# Reading a nanobody's interface with fritz, mutation by mutation

The binder in this tutorial covers a largely helical surface, with an adjoining loop, on the WD repeat-containing and planar cell polarity effector protein fritz homolog from Euteleosteomorpha. The binder is a nanobody, a single antibody domain whose framework carries the loops CDR1, CDR2 and CDR3. All structures and binding effects here are predicted from modelled interfaces, not measured.

Target sequence, possibly one domain of the protein: ALSGGQLGPGELLQQRLRCGQVDQALGILGAMEWSTMGTECYRALTSVTDYLLRLELDQTREAQLEAALGVFYVPPRPLSDSVVLEYRGPISKYARRFFHHLLRHQRFEKAFLLAVDIGARDLFMV

Starting nanobody: QVQLVESGGGLVQAEGSLRLSCLVSGDVFDLLLMGWYRQAPGKQREFVARIIGDTGLAYADSVRGRFTISKDNSKKTLYLQMGSLQPEDTAVYYCRLGLGSAYWGQGTQVTVSS

Predicted starting complex, target first:
Amino acid sequence: ALSGGQLGPGELLQQRLRCGQVDQALGILGAMEWSTMGTECYRALTSVTDYLLRLELDQTREAQLEAALGVFYVPPRPLSDSVVLEYRGPISKYARRFFHHLLRHQRFEKAFLLAVDIGARDLFMV
Amino acid sequence: QVQLVESGGGLVQAEGSLRLSCLVSGDVFDLLLMGWYRQAPGKQREFVARIIGDTGLAYADSVRGRFTISKDNSKKTLYLQMGSLQPEDTAVYYCRLGLGSAYWGQGTQVTVSS
């Protein structure tokens, strides 16, 4: 249940994460608007990805990480230049952690496709 | 292995409606990040709609208000309800699962006559 009537989407998302409701947190993240709430979107994205990356990777968490990162890397509308400039670097660090988790779990095809999608071709040998 | 099969396309009059389906089969865990894209002759593939979880909806400006994306996890099926169709909506429609290009369907043709 919500703690009060004043929760913003970022606070609601954190509440869902504390309850282990990752899919619901991802729904909130996917509905947030970067143009008006860029900092909150970034914090939400990194909270979800960091949460998942601290757990052992399995197929469910792999899908959840892809969904979270997709908010930034496959946005429905182009993100503004300022949002990309400010957040691409920090977000790429989480994408690279995901890449390495995929390698450790021998998910090589998925790791290759991830590197292509995030523009980090130097992470893998073709 | 995962396969995506689109269906529901066809020929329809302008202002008509169609409902596209994308059946996901194989070793599938959840329909978490899914979307619809389309490619008209001579054009690049373009984004149509995306769903993350159950509530993270997004639409291209050209289809907003006319198309609705939805899914049924129990049937492993993604849907695109298309209304108020116009000739410029004519394209091959593809569904996508996940990040990147690994899981795409074969496409289903939608043709809107004037």

Numbering runs sequentially along each chain rather than following an antibody scheme. Mutations are always in the binder, and each round is compared with the working design, the best so far.

## Round 1

Q: Is a variant with leucine in place of Phe29 (CDR1), tyrosine in place of Gly56 and leucine in place of Ala58 (CDR2), and glutamine in place of Leu99 (CDR3) predicted to bind better?

A: No, it is predicted to be far worse, and the starting design stays. Originally, Phe29 rests on target Gln59, Gly56 grazes target Gly27, Gly30 and Ala31, Ala58 meets target Pro76, and Leu99 lies against target Glu66, Leu69 and Val74. The variant cannot be placed reliably, so no single mutation can be blamed.

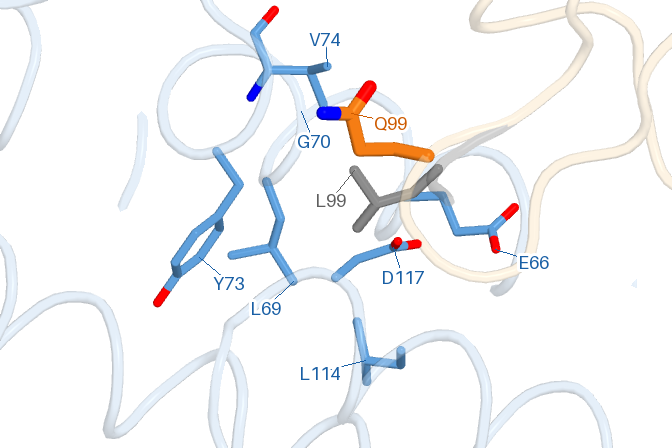
Glutamine in place of Leu99, laid onto the earlier pose near target Glu66, Leu69 and Val74, with the old side chain gray, the new one orange and target residues blue. Only one of the repeated predictions is pictured each time, with dashes for its possible hydrogen bonds; the description keeps to bonds found in a majority of the models.

## Round 2

Q: How does predicted binding shift, if at all, with alanine in place of Gly53 in CDR2?

A: It shifts sharply upward, and this becomes the working design. Glycine has no lasting contact, while alanine just brushes target Asp23 and Gly27. So little contact hardly explains the gain; alanine's more restricted backbone may steady the loop.

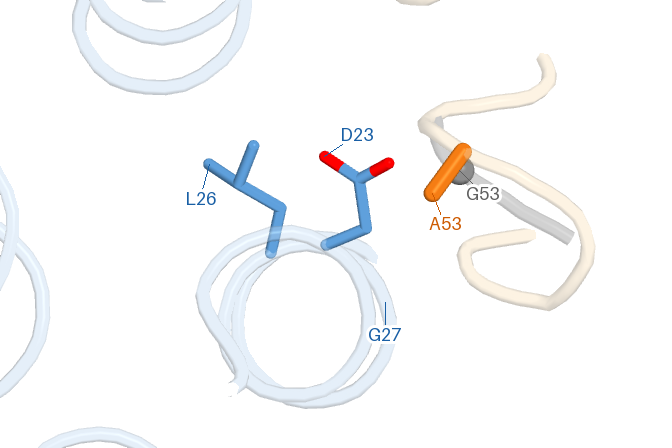
Alanine in place of Gly53, with target Asp23, Leu26 and Gly27.

## Round 3

Q: If the binder carried methionine in place of Leu32 in CDR1, would its predicted binding get stronger?

A: No, it would stay about the same, so leucine remains. Leucine sits against target Ala63 and Gln64, and the longer methionine also reaches target Leu26 and Ala67. Its flexibility may offset the added contact.

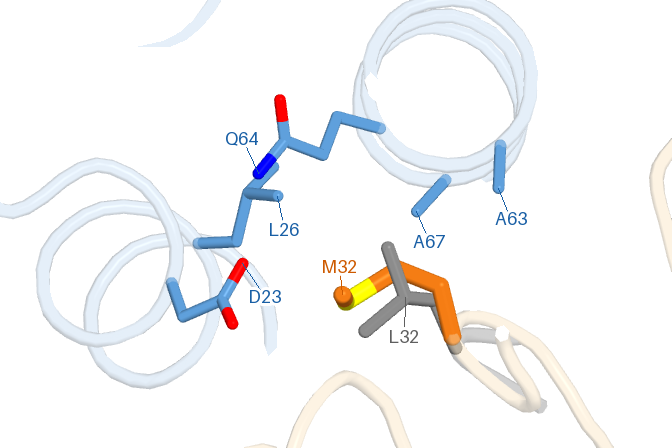
Methionine in place of Leu32, with target Leu26, Ala63, Gln64 and Ala67.

## Round 4

Q: Is serine in place of Gly100 in CDR3 predicted to make a better binder?

A: No, it is predicted to be comparable and is not kept. Glycine skims target Leu113 and Asp117, whereas serine settles against Leu113. A small side chain seems to fit without adding much.

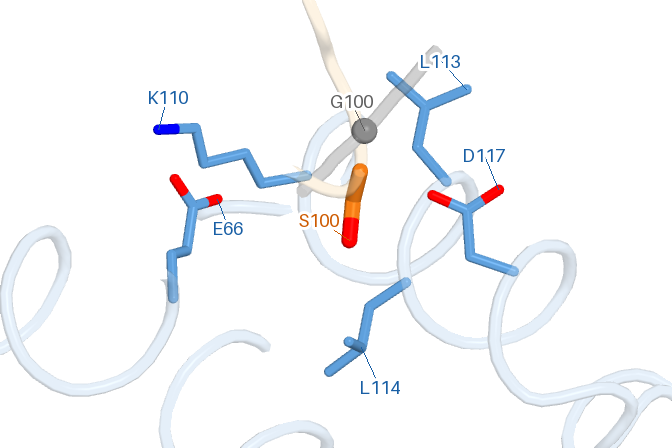
Serine in place of Gly100, with target Leu113 and Asp117.

## Round 5

Q: Which way does predicted binding move with tyrosine in place of Phe29 (CDR1), phenylalanine in place of Ile52 (CDR2) and phenylalanine in place of Tyr103 (CDR3)?

A: It moves far downward, and all are discarded. Beforehand, Phe29 contacts target Gln59 and Thr60, Ile52 leans on target Leu26, and Tyr103 grazes target Lys110. The variant has no dependable pose. A ring at 52 might crowd the helix, but that mutation is not tested alone.

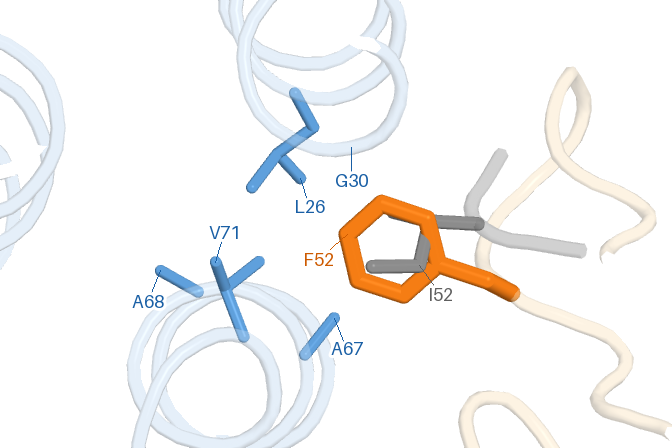
Phenylalanine in place of Ile52, with target Leu26, Gly30, Ala67 and Val71.

## Round 6

Q: With serine in place of Phe29, glycine in place of Asp30 and leucine in place of Met34 (CDR1), plus isoleucine in place of Leu57 (CDR2), would predicted binding strengthen?

A: Yes, and all four enter the working design. Ser29 loses the ring's contact with target Thr60 but stays against target Gln59 and hydrogen-bonds to its backbone. Binder Asp30 lay near the likewise negative target Asp23; the glycine only brushes target Ala63. Position 34 has no steady contact either way, and 57 loses a faint touch on target Gly30 and Ala31. Relief of charge repulsion is plausible, though the credit belongs to the group.

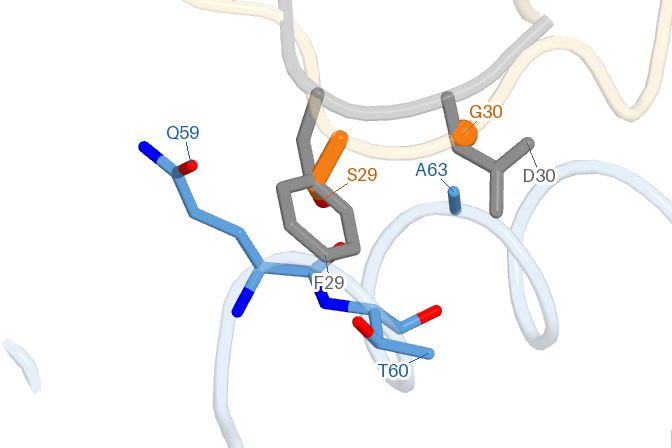
Serine in place of Phe29 and glycine in place of Asp30, with target Gln59, Thr60 and Ala63.

## Round 7

Q: Is the binder predicted to improve with tyrosine in place of Asp27 and leucine in place of Gly30 (CDR1), and leucine in place of Gly56 and asparagine in place of Tyr59 (CDR2)?

A: No, it is predicted to be far worse, so none is kept. In the working design, Asp27 hydrogen-bonds to target Gln59, while binder Gly30, Gly56 and Tyr59 lightly touch the target at Ala63, around Gly27 and at Arg77, respectively. No trustworthy pose emerges. As in round 1, bulk at 56 is one suspect among several.

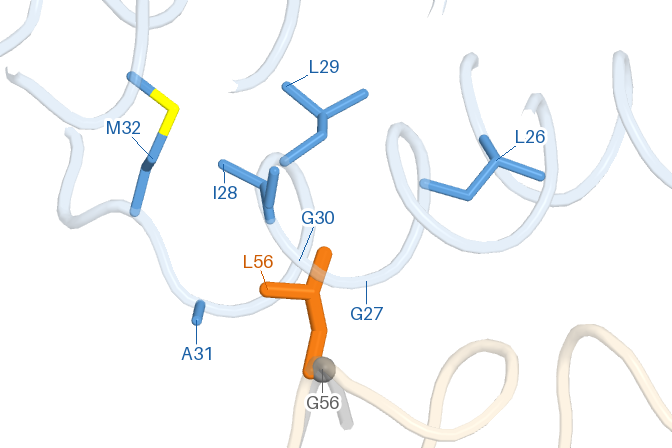
Leucine in place of Gly56, laid onto the earlier pose near target Gly27, Gly30 and Ala31.

## Round 8

Q: Can you tell how predicted binding shifts with valine in place of Leu33 in CDR1?

A: It shifts downward, so leucine stays. Both contact target Ala67, but the variant loses Ser29's hydrogen bond to target Gln59 and Arg96's contact with target Val74. The shorter valine may change how the binder seats.

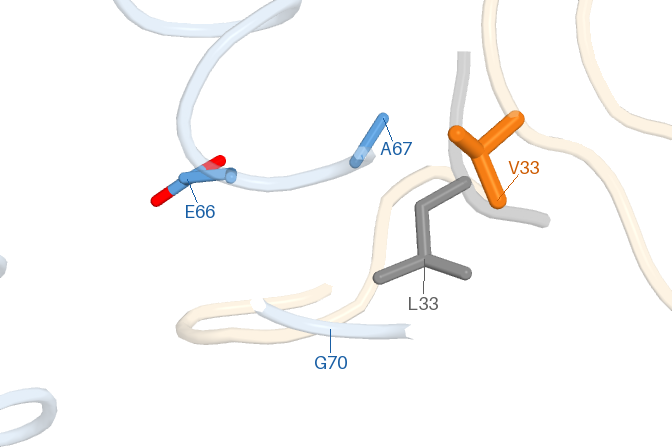
Valine in place of Leu33, with target Glu66, Ala67 and Gly70.

## Round 9

Q: Would lysine in place of Tyr103 in CDR3 strengthen predicted binding?

A: No, it would stay about level, and tyrosine remains. Tyrosine only grazes target Lys110, and lysine finds no steady partner, suggesting a peripheral position. Elsewhere, Gly100's backbone gains a hydrogen bond to target Asp117 while Ser29 loses its bond to target Gln59.

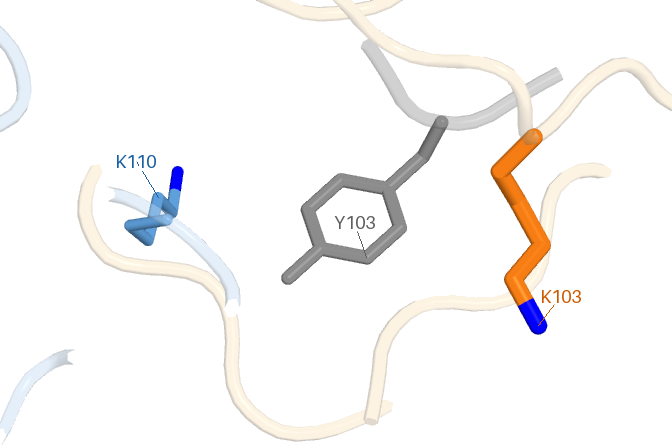
Lysine in place of Tyr103, with target Lys110.

## Round 10

Q: Is proline in place of Arg50 in CDR2 predicted to bind better?

A: No, it is predicted to be far worse and is dropped. Arginine lies against target Gly30 and hydrogen-bonds to its backbone. Proline meets target Pro76 instead, and Leu99 gains contact with target Val74. Proline cannot donate a hydrogen bond, so that lost link probably matters, though it may also distort the binder's backbone.

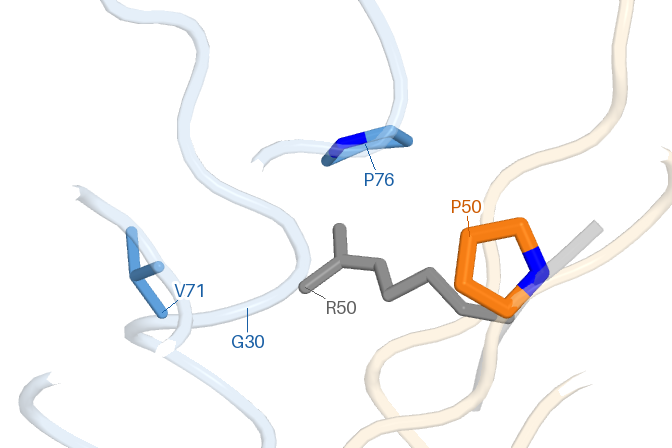
Proline in place of Arg50, with target Gly30, Val71 and Pro76.

## Round 11

Q: What happens to predicted binding with serine in place of Gly56 in CDR2?

A: It shifts downward, so glycine stays. Glycine skims target Gly27, Gly30 and Ala31; serine presses on both glycines and hydrogen-bonds to the Gly30 backbone. Ser101 also gains hydrogen bonds to target Asp117, but Arg50 no longer packs against target Gly30. Even a small side chain at 56 may intrude on this close fit.

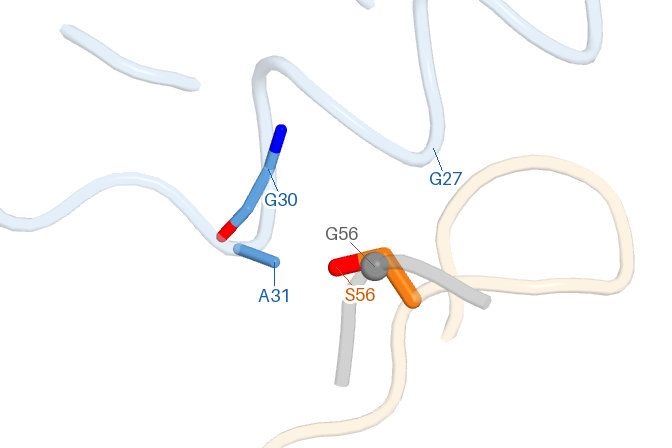
Serine in place of Gly56, with target Gly27, Gly30 and Ala31.

## Round 12

Q: If the binder carried tyrosine in place of Gly100 in CDR3, would predicted binding get stronger?

A: No, it would stay about the same, and glycine remains. Where glycine skims the surface, tyrosine hydrogen-bonds to target Glu66 and lies against it and target Lys110, Leu113 and Leu114. CDR1 gains contacts too, but Ser29's bond to target Gln59 and framework Asp61's salt bridge with target Arg77 disappear. Gains and losses may cancel.

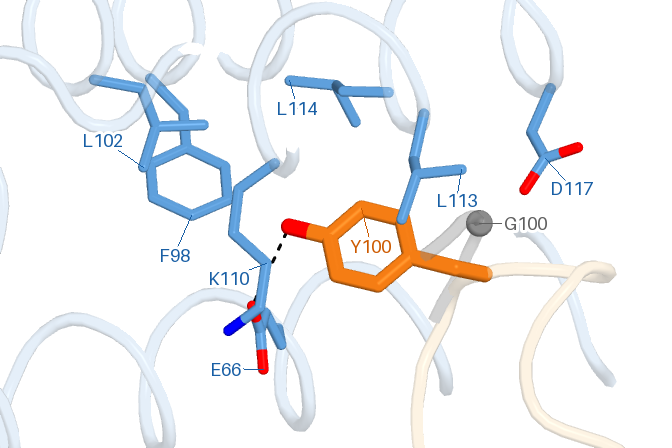
Tyrosine in place of Gly100, with target Glu66, Lys110, Leu113 and Leu114.

## Round 13

Q: Is a variant with isoleucine in place of Val28 and alanine in place of Leu32 (CDR1), plus phenylalanine in place of Leu99 (CDR3), predicted to be better?

A: No, it is predicted to be far worse and is set aside. Position 28 goes from no steady contact to grazing target Gln59. Ala32 keeps target Ala63 but loses Gln64. Phe99 retains leucine's target partners Glu66, Leu69 and Leu114 and spreads to others, including Gly70, Tyr73 and Val74. Either the shrinking at 32 or the bulk at 99 could be responsible.

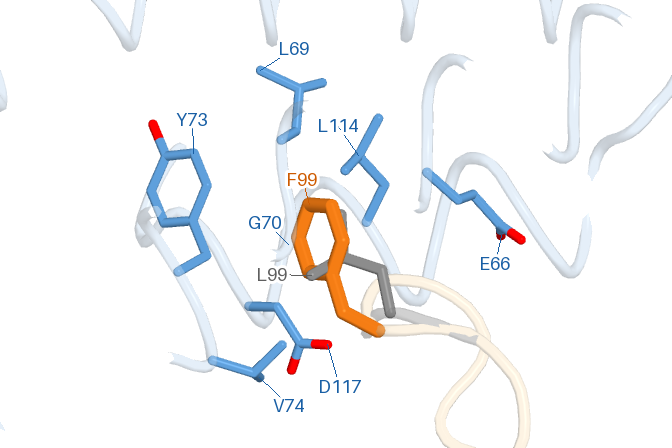
Phenylalanine in place of Leu99, with target Glu66, Leu69, Tyr73, Val74 and Leu114.

## Round 14

Q: How does predicted binding shift with leucine in place of Gly30 and proline in place of Leu32 (CDR1), serine in place of Thr55 (CDR2), and phenylalanine in place of Leu99 (CDR3)?

A: It falls steeply, leaving the working design unchanged. Leu30 trades a touch on target Ala63 for packing on Thr60, Pro32 loses target Gln64, and Ser55 brushes target Gly27 but no longer Ile28 or Ala31. Phe99 again spreads wider, while Ser29 leaves target Gln59 and Arg96 leaves target Val74. As in round 13, a smaller residue at 32 accompanies Phe99, so their effects cannot be separated.

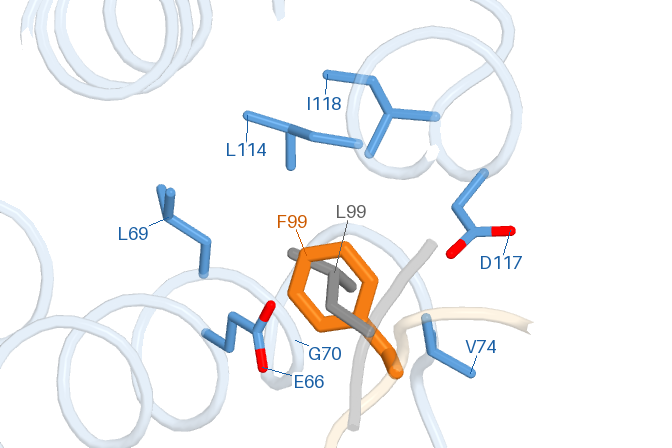
Phenylalanine in place of Leu99, with target Glu66, Leu69, Val74, Leu114 and Asp117.

## Round 15

Q: With phenylalanine in place of Ser29 and tyrosine in place of Leu32 (CDR1), plus serine in place of Gly100 (CDR3), would predicted binding strengthen?

A: Yes, and all three join the working design. Phe29 stays against target Gln59, without serine's hydrogen bond. Tyr32 keeps leucine's contacts with target Ala63 and Gln64, adds Asp23, Leu26 and Thr60, and hydrogen-bonds to Asp23 and Gln64. Ser100 firms up glycine's faint contacts, resting on target Leu113 and bonding through its backbone to Asp117. Serine alone changed little in round 4, so tyrosine's ring and hydroxyl are a plausible, unproven source of the gain.

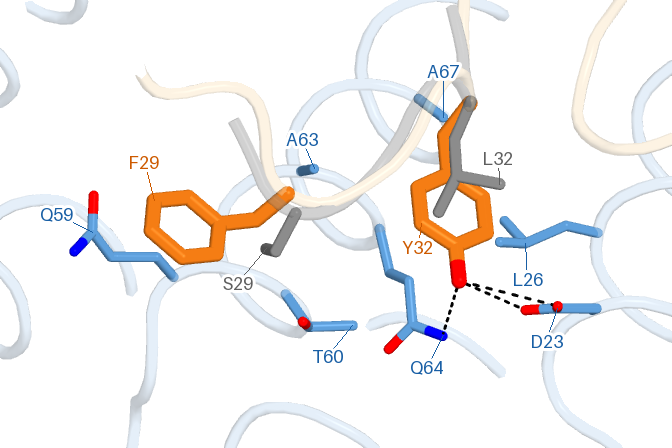
Tyrosine in place of Leu32 and phenylalanine in place of Ser29, with target Asp23, Leu26, Gln59 and Gln64.

## Round 16

Q: Is glycine in place of Ser101 in CDR3 predicted to make the better binder?

A: No, it is predicted to be comparable, so serine stays. Serine grazes target Asp117, whereas glycine hydrogen-bonds to it through the backbone, and Ser100 gains backbone bonds to target Glu66 and Lys110. Added loop flexibility may offset these bonds.

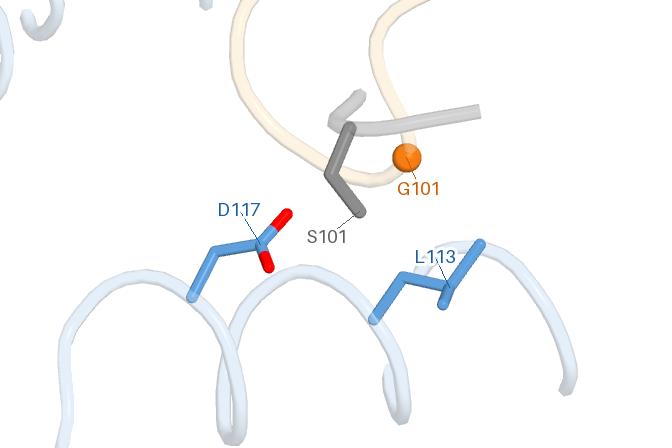
Glycine in place of Ser101, with the old binder laid onto the new pose near target Leu113 and Asp117.

## Round 17

Q: Where does predicted binding go with lysine in place of Arg50 (CDR2), plus asparagine in place of Ser101 and phenylalanine in place of Tyr103 (CDR3)?

A: It goes far downward, and none is kept. Lys50 gives up arginine's packing and hydrogen bond at target Gly30 and meets target Pro76. Asn101, like serine, grazes target Asp117, and Phe103 picks up a faint touch on target Lys110. Binder Tyr59 loses its backbone bond to target Arg77. The echo of round 10 suggests that positive charge alone cannot replace arginine, although lysine is not tested separately.

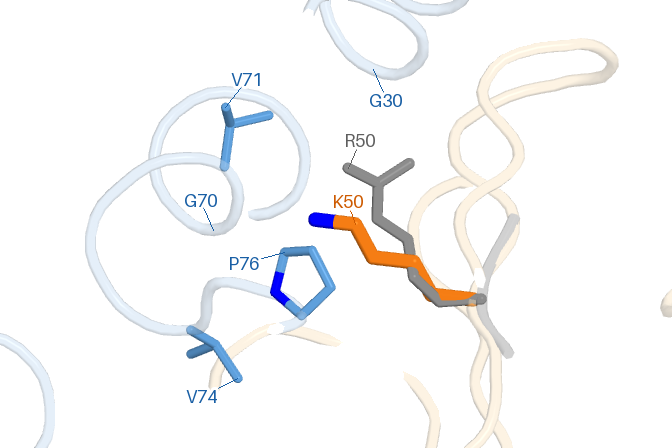
Lysine in place of Arg50, with target Gly30, Val71 and Pro76.

## Round 18

Q: Would leucine in place of Tyr32 (CDR1), glycine in place of Ala53 (CDR2) and glycine in place of Ser100 (CDR3) strengthen predicted binding?

A: No, it would weaken greatly, so the working design stands. Leu32 loses tyrosine's hydrogen bonds and keeps only target Ala63 and Gln64. Ala53 had rested on target Leu26, while glycine merely brushes target Asp23. Gly100 keeps the bond to target Asp117 but leaves Leu113. The result fits rounds 2 and 15 without showing each mutation's share.

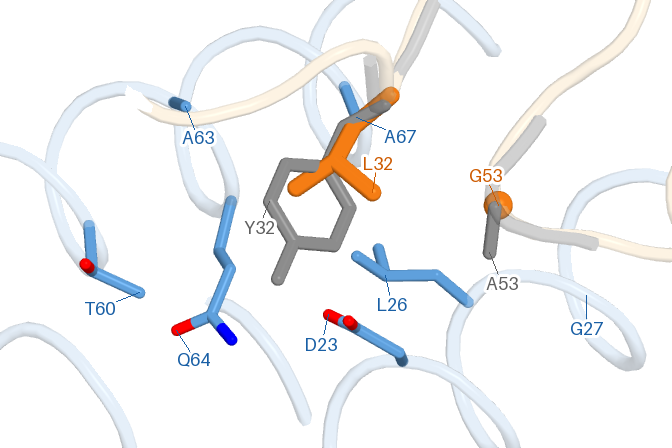
Leucine in place of Tyr32 and glycine in place of Ala53, with target Asp23, Leu26, Ala63 and Gln64.

## Round 19

Q: Is leucine in place of Ser100 in CDR3 predicted to bind better?

A: No, it is predicted to be worse, and serine stays. Leucine contacts target Glu66, Leu114 and Asp117, but leaves Leu113, and the backbone hydrogen bond moves from Asp117 to Glu66. Size alone is an unlikely cause, since tyrosine was tolerated in round 12. A purely nonpolar side chain may suit those acidic neighbours poorly.

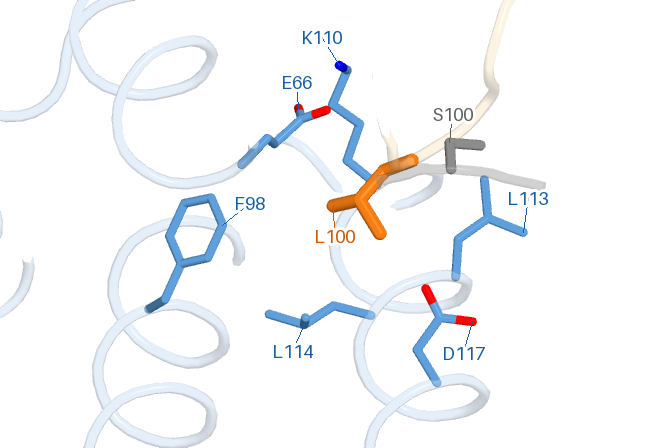
Leucine in place of Ser100, with target Glu66, Leu113, Leu114 and Asp117.

## What this target wants

The best design comes from round 15. It has a confidently modelled interface and is predicted to bind far better than the start, from which it differs at Gly30, Tyr32, Leu34, Ala53, Ile57 and Ser100.

Final nanobody: QVQLVESGGGLVQAEGSLRLSCLVSGDVFGLYLLGWYRQAPGKQREFVARIIADTGIAYADSVRGRFTISKDNSKKTLYLQMGSLQPEDTAVYYCRLGLSSAYWGQGTQVTVSS

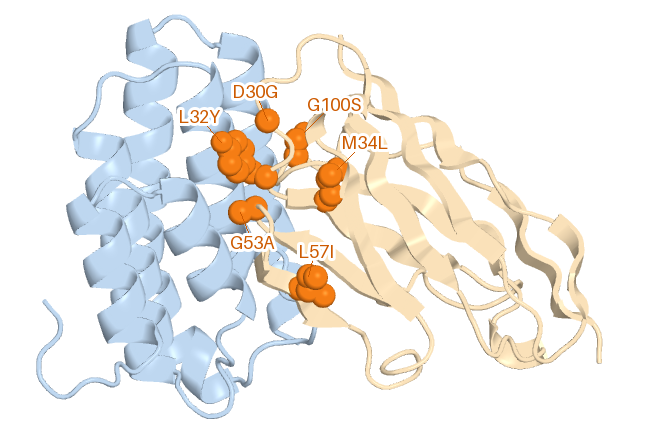
The whole final complex, with the target pale blue, the binder pale orange and side chains that differ from the start as orange spheres.

In CDR2, the predictions favor Arg50 reaching the backbone of target Gly30, Ile52 and Ala53 against target Leu26, and no side chain at 56. Alanine at 53 is the only gain traced to a single mutation.

In CDR1, they favor leucine at 33 over target Ala67 and, on evidence from grouped mutations, tyrosine at 32 bonding to target Asp23 and Gln64, with glycine rather than an acid at 30. Either phenylalanine or serine at 29 can meet target Gln59.

In CDR3, they favor keeping Leu99 against target Glu66 and Leu69, with serine or glycine at 100 near target Asp117; tyrosine is tolerated there too. At the target's loop, the model retains binder Arg96 on Val74, Phe47 and Ala58 on Pro76, and Tyr59 and Asp61 bonded to Arg77.

The predictions argue against replacing Arg50, enlarging Gly56, shortening Leu33 or putting leucine at 100. They also caution against chasing contacts for their own sake, since several variants touch more of the target with no predicted gain in binding.